Tuning a helical minibinder against a mycobacterial NTF2 family protein

The starting design is a 70-residue, three-helix minibinder that sits with its N-terminus tucked into a pocket of a nuclear transport factor 2 family protein from an unclassified Mycobacterium.

Target sequence: MSAEEIVRAATTGHGSGPYREAIKMGNSPESTVRNFLASFTSRNVDDLVAYFSDDAVFIDGPRGVHRGRDAIRSEFDAELSMGFESIEIDVNSLVADGGTVMMEGVENYIIGGKPFFMETIGAFDINADGLITRWRYSYDLHQIMNQIEAAGLNVPT

Starting design: MMLILLLLLVLALAANGDDEEDEEEIKQFMEYQKNPDLDPEDRKEYREAIKKMFKKVVKRFKKHDEKKKK

Computed backbone of the complex, before any changes:
């Protein structure tokens, strides 16, 4: 058992033996979400979509709801068609209870040589097959607008 | 994700009155990003519109940086 597995067991804390068994690499809801978020660096839409169930729902803050794998693929295709130089998602904290995963993190981007970041709160539902059935995340638009203004553009209010 | 950032950047481009922007291209991007049910041909055009908007943003950043040096 790796030190990483020991720390996760201590931090997920409650449930009897079933949650210890679910802490295997790649099998628990926590591991699924961490692996999914890490896979954005590959920029491979097929790999990202494979994490979702056929009827999954992706909710991107105020931008709307994408229902089903085809809609989610189309959204990820659009997201990844931009010419950003890098994307990294840091997970600052994550709590899992059964198939529910809540996280706080930061999305980091390089656009035209300029760094941007977006702090997010995310909620995931993971089904018994280990697939994401719902991903909802929220962010603070003023945090983004302040960075746009610092980059030289006034954002309309 | 990144599209909210691009959307806000494009709104800022439109509001600042820079004559380098193509008003029709901005309008088309705004219409596509509002529609969750684009057919495959429109999805392809949307991706092209995203690339165009992104290039306008990068160009504006470079122009702004050049003015700061002066």
């Amino acid at each position: 058992m790796s030190a990483e597995e020991i720390v996760r067991a201590a931090t997920t804390g409650h449930g009897s033996g079933p949650y210890r068994e679910a802490i295997k690499m790649g099998n628990s809801p926590e591991s699924t979400v961490r692996n999914f978020l890490a896979s954005f660096t590959s920029r491979n839409v097929d790999d990202l979509v494979a994490y979702f169930s056929d009827d999954a729902v992706f909710i991107d803050g105020p931008r709307g709801v994408h229902r089903g794998r085809d809609a989610i693929r189309s959204e990820f295709d659009a997201e990844l068609s931009m010419g950003f130089e890098s994307i990294e998602i840091d997970v600052n904290s994550l709590v899992a209870d059964g198939g529910t995963v809540m996280m706080e993190g930061v999305e980091n981007y390089i656009i035209g040589g300029k760094p941007f970041f977006m702090e997010t709160i995310g909620a995931f539902d993971i089904n018994a097959d280990g697939l994401i059935t719902r991903w909802r995340y929220s962010y603070d638009l003023h945090q983004i607008m302040n960075q746009i203004e610092a980059a030289g553009l006034n954002v309309p209010t | 994700m990144m599209l909210i950032l691009l959307l806000l950047l494009v709104l800022a481009l439109a509001a600042n009155g820079d004559d380098e922007e193509d008003e029709e291209e901005i309008k088309q991007f705004m219409e596509y990003q509002k529609n969750p049910d684009l057919d495959p041909e429109d999805r392809k055009e949307y991706r092209e519109a995203i690339k165009k908007m992104f290039k306008k943003v990068v160009k504006r950043f470079k122009k702004h940086d050049e003015k700061k040096k002066k």

The binder's first helix runs from the pocket, near target F40 and Y109, past I148 to the target's C-terminal tail. Its third helix lies alongside, reaching from target S74 to G152. All structures and binding effects here are computed, and none has been tested experimentally.

1. Q: What does M1G/L3G do?
A: It is predicted to boost binding and becomes the running best. Binder position 1 gives up its side-chain contacts, and its backbone trades a hydrogen bond to target D60 for one to E107. G3 keeps the backbone bond to target E79. Binder M2 takes over contact with target F40 and reaches F76, suggesting that less bulk around it lets it settle into the pocket.

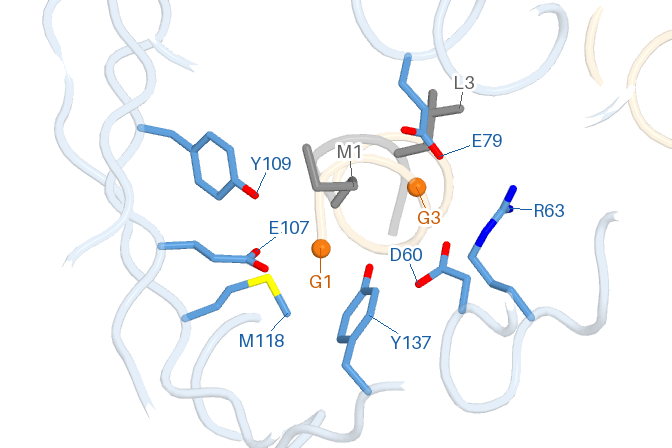
M1G/L3G near target E79, E107 and Y137, with old side chains gray, new ones orange and target residues blue. In every panel, a dashed line is a polar contact in that particular model; the text follows the consensus of the predictions, so the two can differ.

2. Q: How does G1R/I50A fare?
A: The modelled interaction gets weaker. Binder R1 forms salt bridges with target D60 and E79, but M2 loses target F76, and A50 only grazes the target's A78 and M82. The new charge pairs apparently cannot make up for the lost packing.

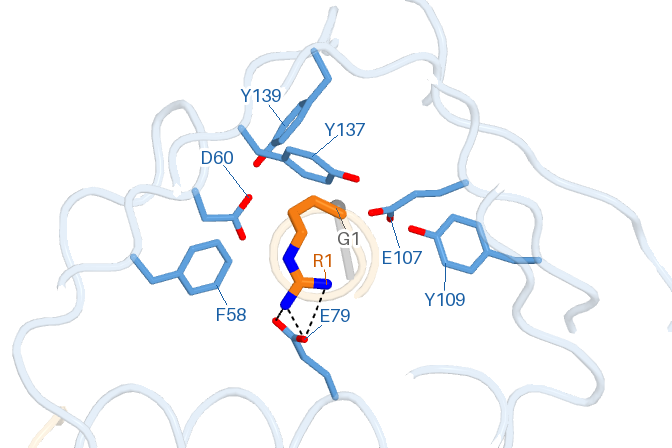
G1R among target D60, E79 and Y137.

3. Q: What happens with L9Y/R47W?
A: This pair is expected to reduce affinity greatly. Binder L9 rested on target I148, while R47 formed a salt bridge with target D77. Tryptophan cannot supply that charge, but the design has no reliable placement, so its new contacts are unknown.

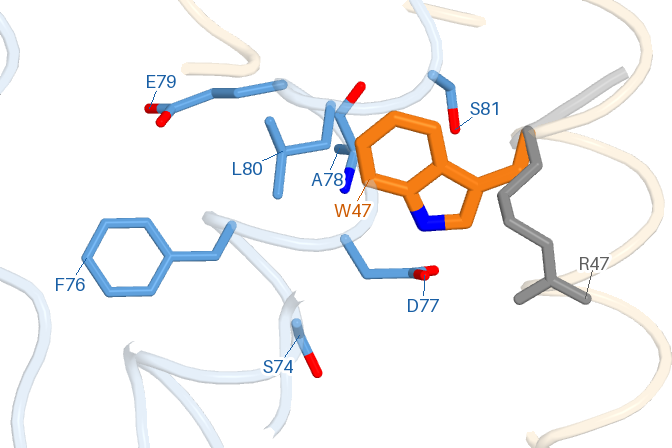
R47W drawn on the earlier design's pose, near target D77 and S81.

4. Q: What about L6M/H64Y?
A: The modelled interaction gets stronger, and both mutations join the running best. Binder M6 touches target E79 and M82, as leucine did. Y64 stays against target A151 and G152, without histidine's hydrogen bond to the A150 backbone. Binder L5 trades target F84 for M82 and F116, which may help, though neither mutation can be credited alone.

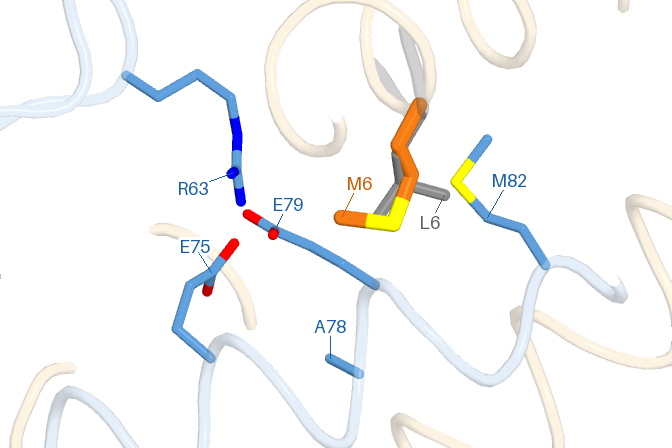
L6M beside target E79 and M82.

5. Q: How does M2F/L8M compare?
A: It is predicted to diminish binding sharply. Binder F2 reaches target I87 and E107 but loses F76, L80 and the backbone bond to Y109. M8 keeps leucine's partners, so the likelier cause is a rigid ring fitting the pocket less well than flexible methionine.

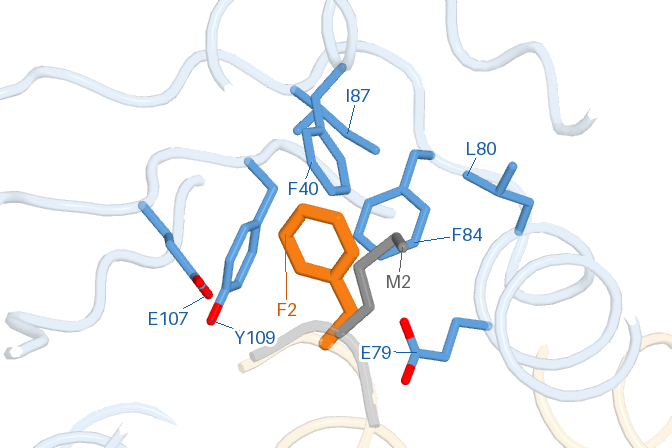
M2F among target F40, F84 and Y109.

6. Q: What comes of G3V/V58S?
A: The modelled interaction gets much weaker. Binder V3 adds packing against target R63, E75 and E79, yet M2 loses target F76 and L80, as though the added bulk shifts it. S58 also gives up most of valine's contact with target G112.

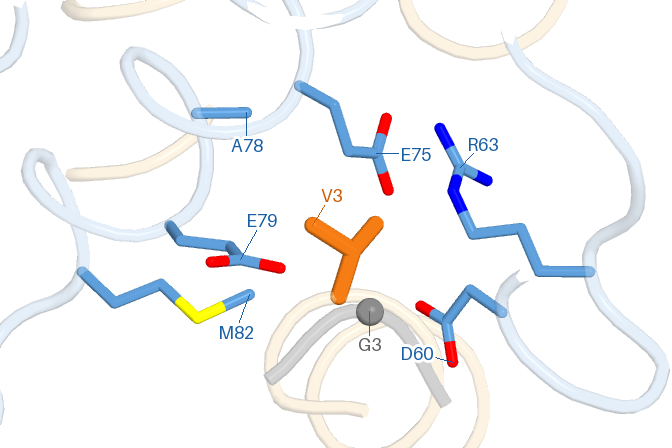
G3V near target R63, E75 and E79.

7. Q: What is the effect of L11Q/A12P?
A: It is expected to reduce affinity. Both positions still meet the target's tail, but binder A15 leaves target P156, and N16 loses its hydrogen bond to target N154. Proline lacks a backbone NH and may distort this end of the helix.

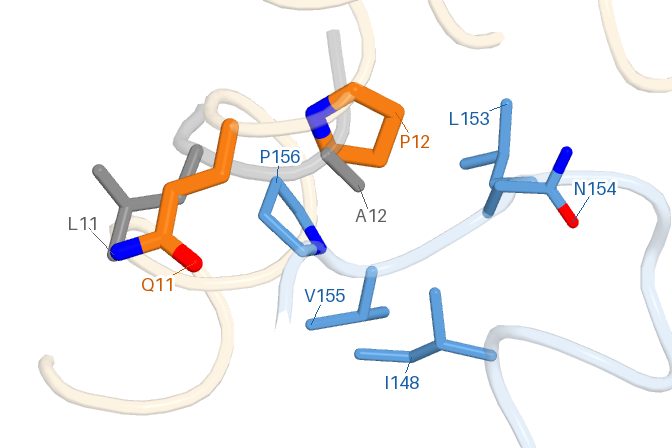
L11Q/A12P along target L153 to P156.

8. Q: Where does R60V/F61E lead?
A: Predicted binding is greatly diminished. Binder R60 leaned on target L153, and F61 lay among target K114, F116, A151 and L153. Glutamate plausibly suits that largely nonpolar patch poorly, although no dependable bound arrangement emerges to show it.

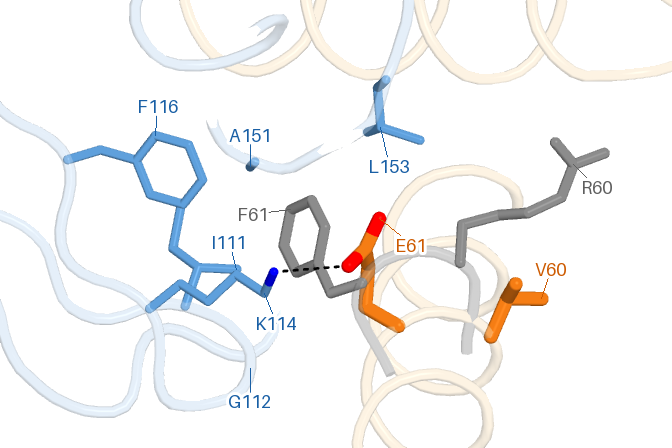
R60V/F61E near target K114, F116 and L153.

9. Q: How does A12W/V57F turn out?
A: Expected affinity drops steeply. Binder A12 fitted against target L153 and V155, while V57 just brushed L153. Large rings may crowd the target's tail, but the complex is too uncertain to tell.

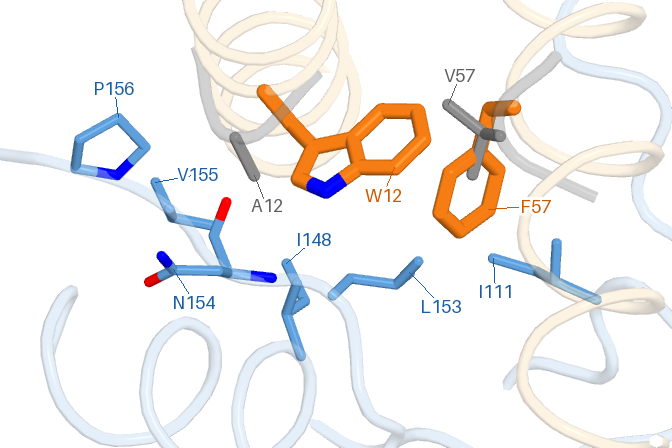
A12W/V57F near target I148, L153 and V155.

10. Q: And L9T/A12Y?
A: The modelled interaction gets far weaker, with no trustworthy placement. Threonine offers less hydrophobic surface than binder L9 gave target I148. An aromatic at position 12 may again be too large, though it is never tested alone.

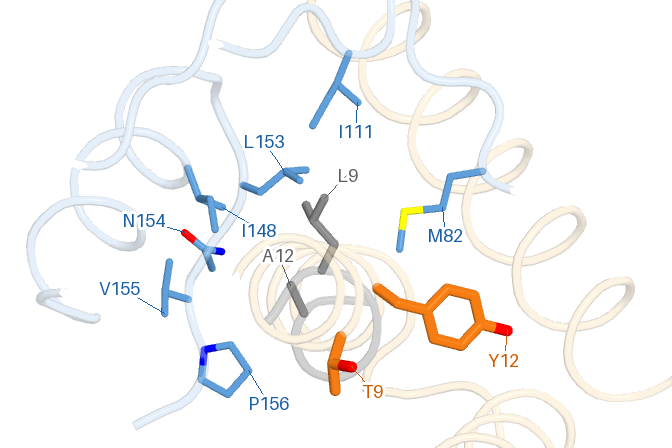
L9T/A12Y near target I148, L153 and V155.

11. Q: What does L8A/K51I change?
A: It is predicted to diminish binding. Binder L8 spanned target L141, M145 and I148, whereas alanine reaches only M145. Position 51 still touches target S81, so the thinner hydrophobic contact is the more apparent explanation.

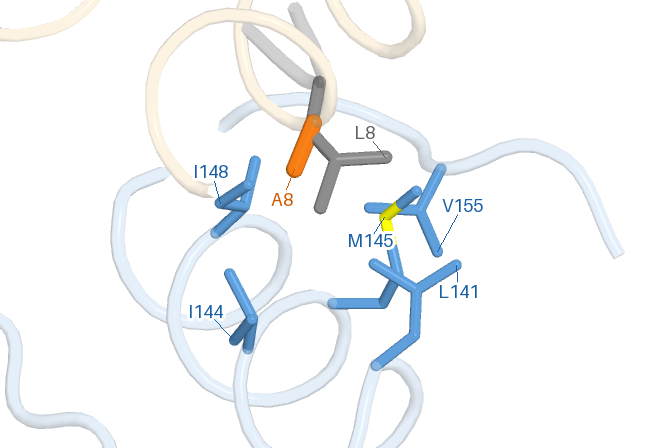
L8A facing target L141, M145 and I148.

12. Q: How does R43F fare?
A: It is expected to enhance affinity and is carried into the running best. Binder R43 touched target S74, while phenylalanine also covers D77 and A78, probably offering that helix a broader packing surface. Nearby, binder R47 regains its salt bridge with target D77.

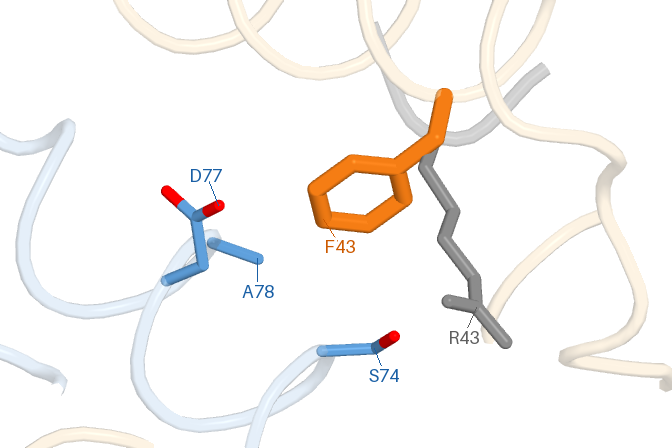
R43F beside target S74, D77 and A78.

13. Q: What happens with I50Q/K51L?
A: The modelled interaction gets much weaker. Binder Q50 retains target A78 and M82 but loses S81, which L51 scarcely reaches. A polar amide may sit poorly on this nonpolar spot. Binder M2 and L5 also lose some packing.

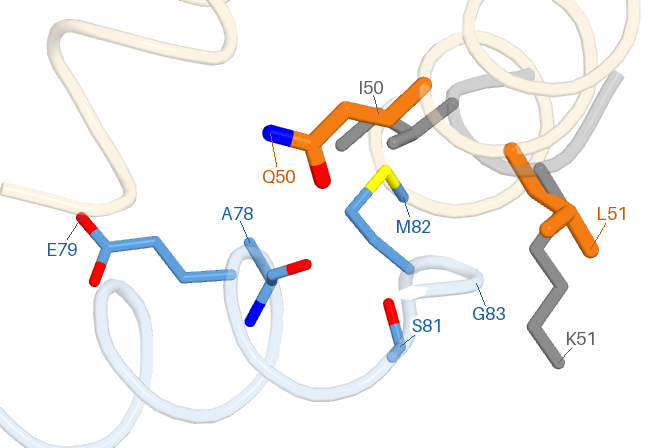
I50Q/K51L near target A78, S81 and M82.

14. Q: What about A15V/K68R?
A: The pair is expected to reduce affinity. Binder V15 meets target P156, as alanine did. K68 had no lasting contact, but arginine comes close to target K114, suggesting repulsion between positive charges.

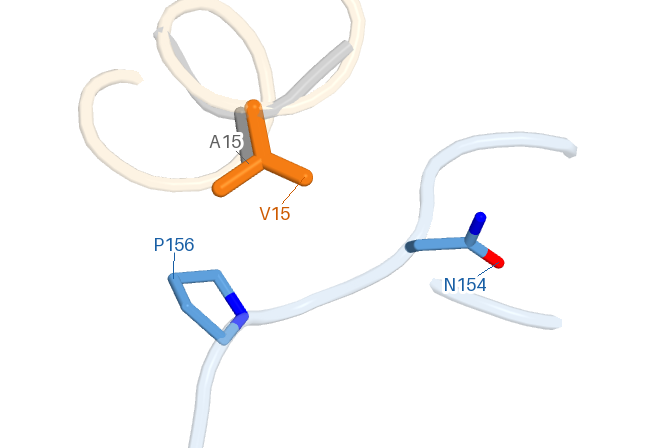
A15V beside target N154 and P156.

15. Q: How does A15N compare?
A: Predicted binding is essentially unchanged, so the running best keeps alanine. Binder N15 retains target P156 and adds a hydrogen bond to the N154 backbone, which may merely replace bonds to water.

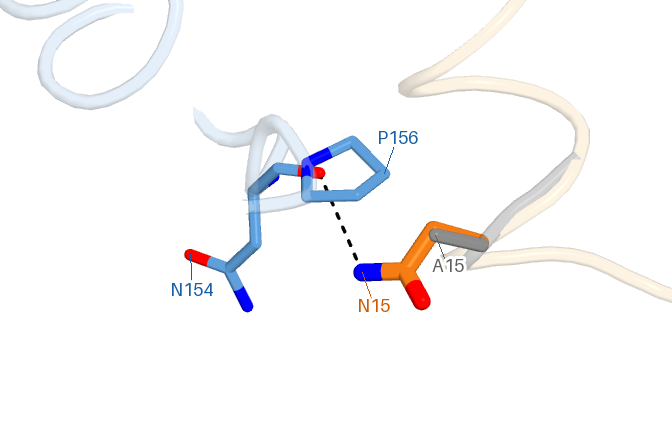
A15N beside target N154 and P156.

16. Q: What does L11N/A15G do?
A: It is predicted to diminish binding substantially. Both binder positions nearly lose touch with target P156, and N16 slips off target L153. The target's proline ring probably prefers nonpolar neighbours, and glycine may also loosen the helix.

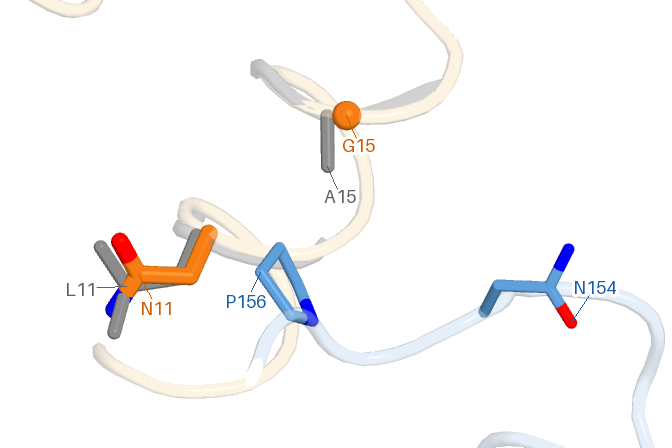
L11N/A15G near target N154 and P156.

17. Q: What comes of L11F/Y46A?
A: The modelled interaction gets far weaker. Binder L11 lay against target P156, while Y46 only skimmed target A78. The new design cannot be placed reliably, and those modest contacts do not explain so large a drop.

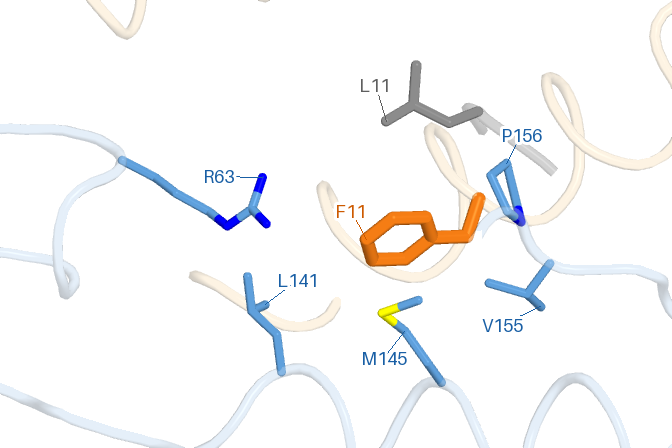
L11F near target M145, V155 and P156.

18. Q: What is the effect of K51R?
A: This swap is expected to reduce affinity. Lysine and arginine are both positive and both touch target S81, so the contacts leave the difference unexplained.

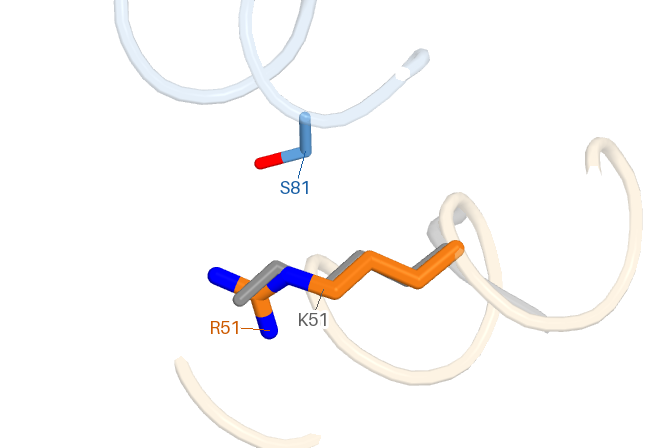
K51R beside target S81.

The overall best is design 12, carrying M1G/L3G/L6M/R43F/H64Y. It is predicted to bind far better than the start, with a confidently modelled interface.

Final design: GMGILMLLLVLALAANGDDEEDEEEIKQFMEYQKNPDLDPEDFKEYREAIKKMFKKVVKRFKKYDEKKKK

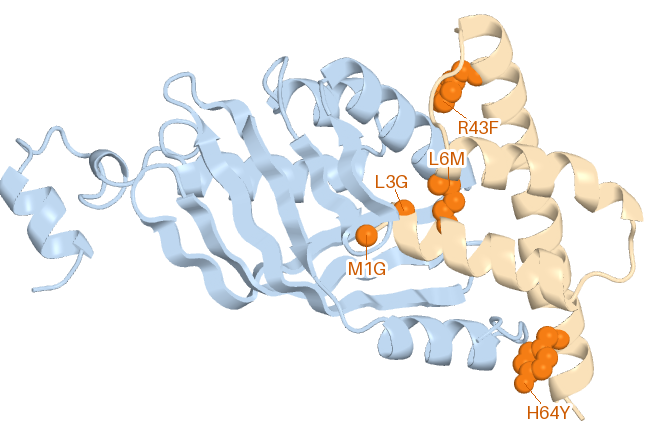
The final complex, with the target pale blue, the binder pale orange and side chains that differ from the start as orange spheres.

What does this target want from a binder? In the pocket, the predictions favor a flexible M2 flanked by G1 and G3, whose backbones supply hydrogen bonds. Along the first helix, they favor hydrophobic I4, L5, M6, L8 and L9, followed by L11 and a small A12 against the target's tail. Binder position 15 accepts alanine or asparagine, and N16 bonds to the backbone of target N154.

On the third helix, the predictions favor aromatic F43 and nonpolar I50 along target S74 to M82, with F61 and Y64 near target A151. Binder R47 and D65 provide opposite charges for target D77 and K114.

The warnings come mostly from paired mutations, so blame is tentative. The models disfavor bulk at binder positions 1 and 3, a ring at 2, aromatics or proline at 12, lost hydrophobic surface at 8, 9, 11, 50 or 61, and arginine at 51 or near target K114.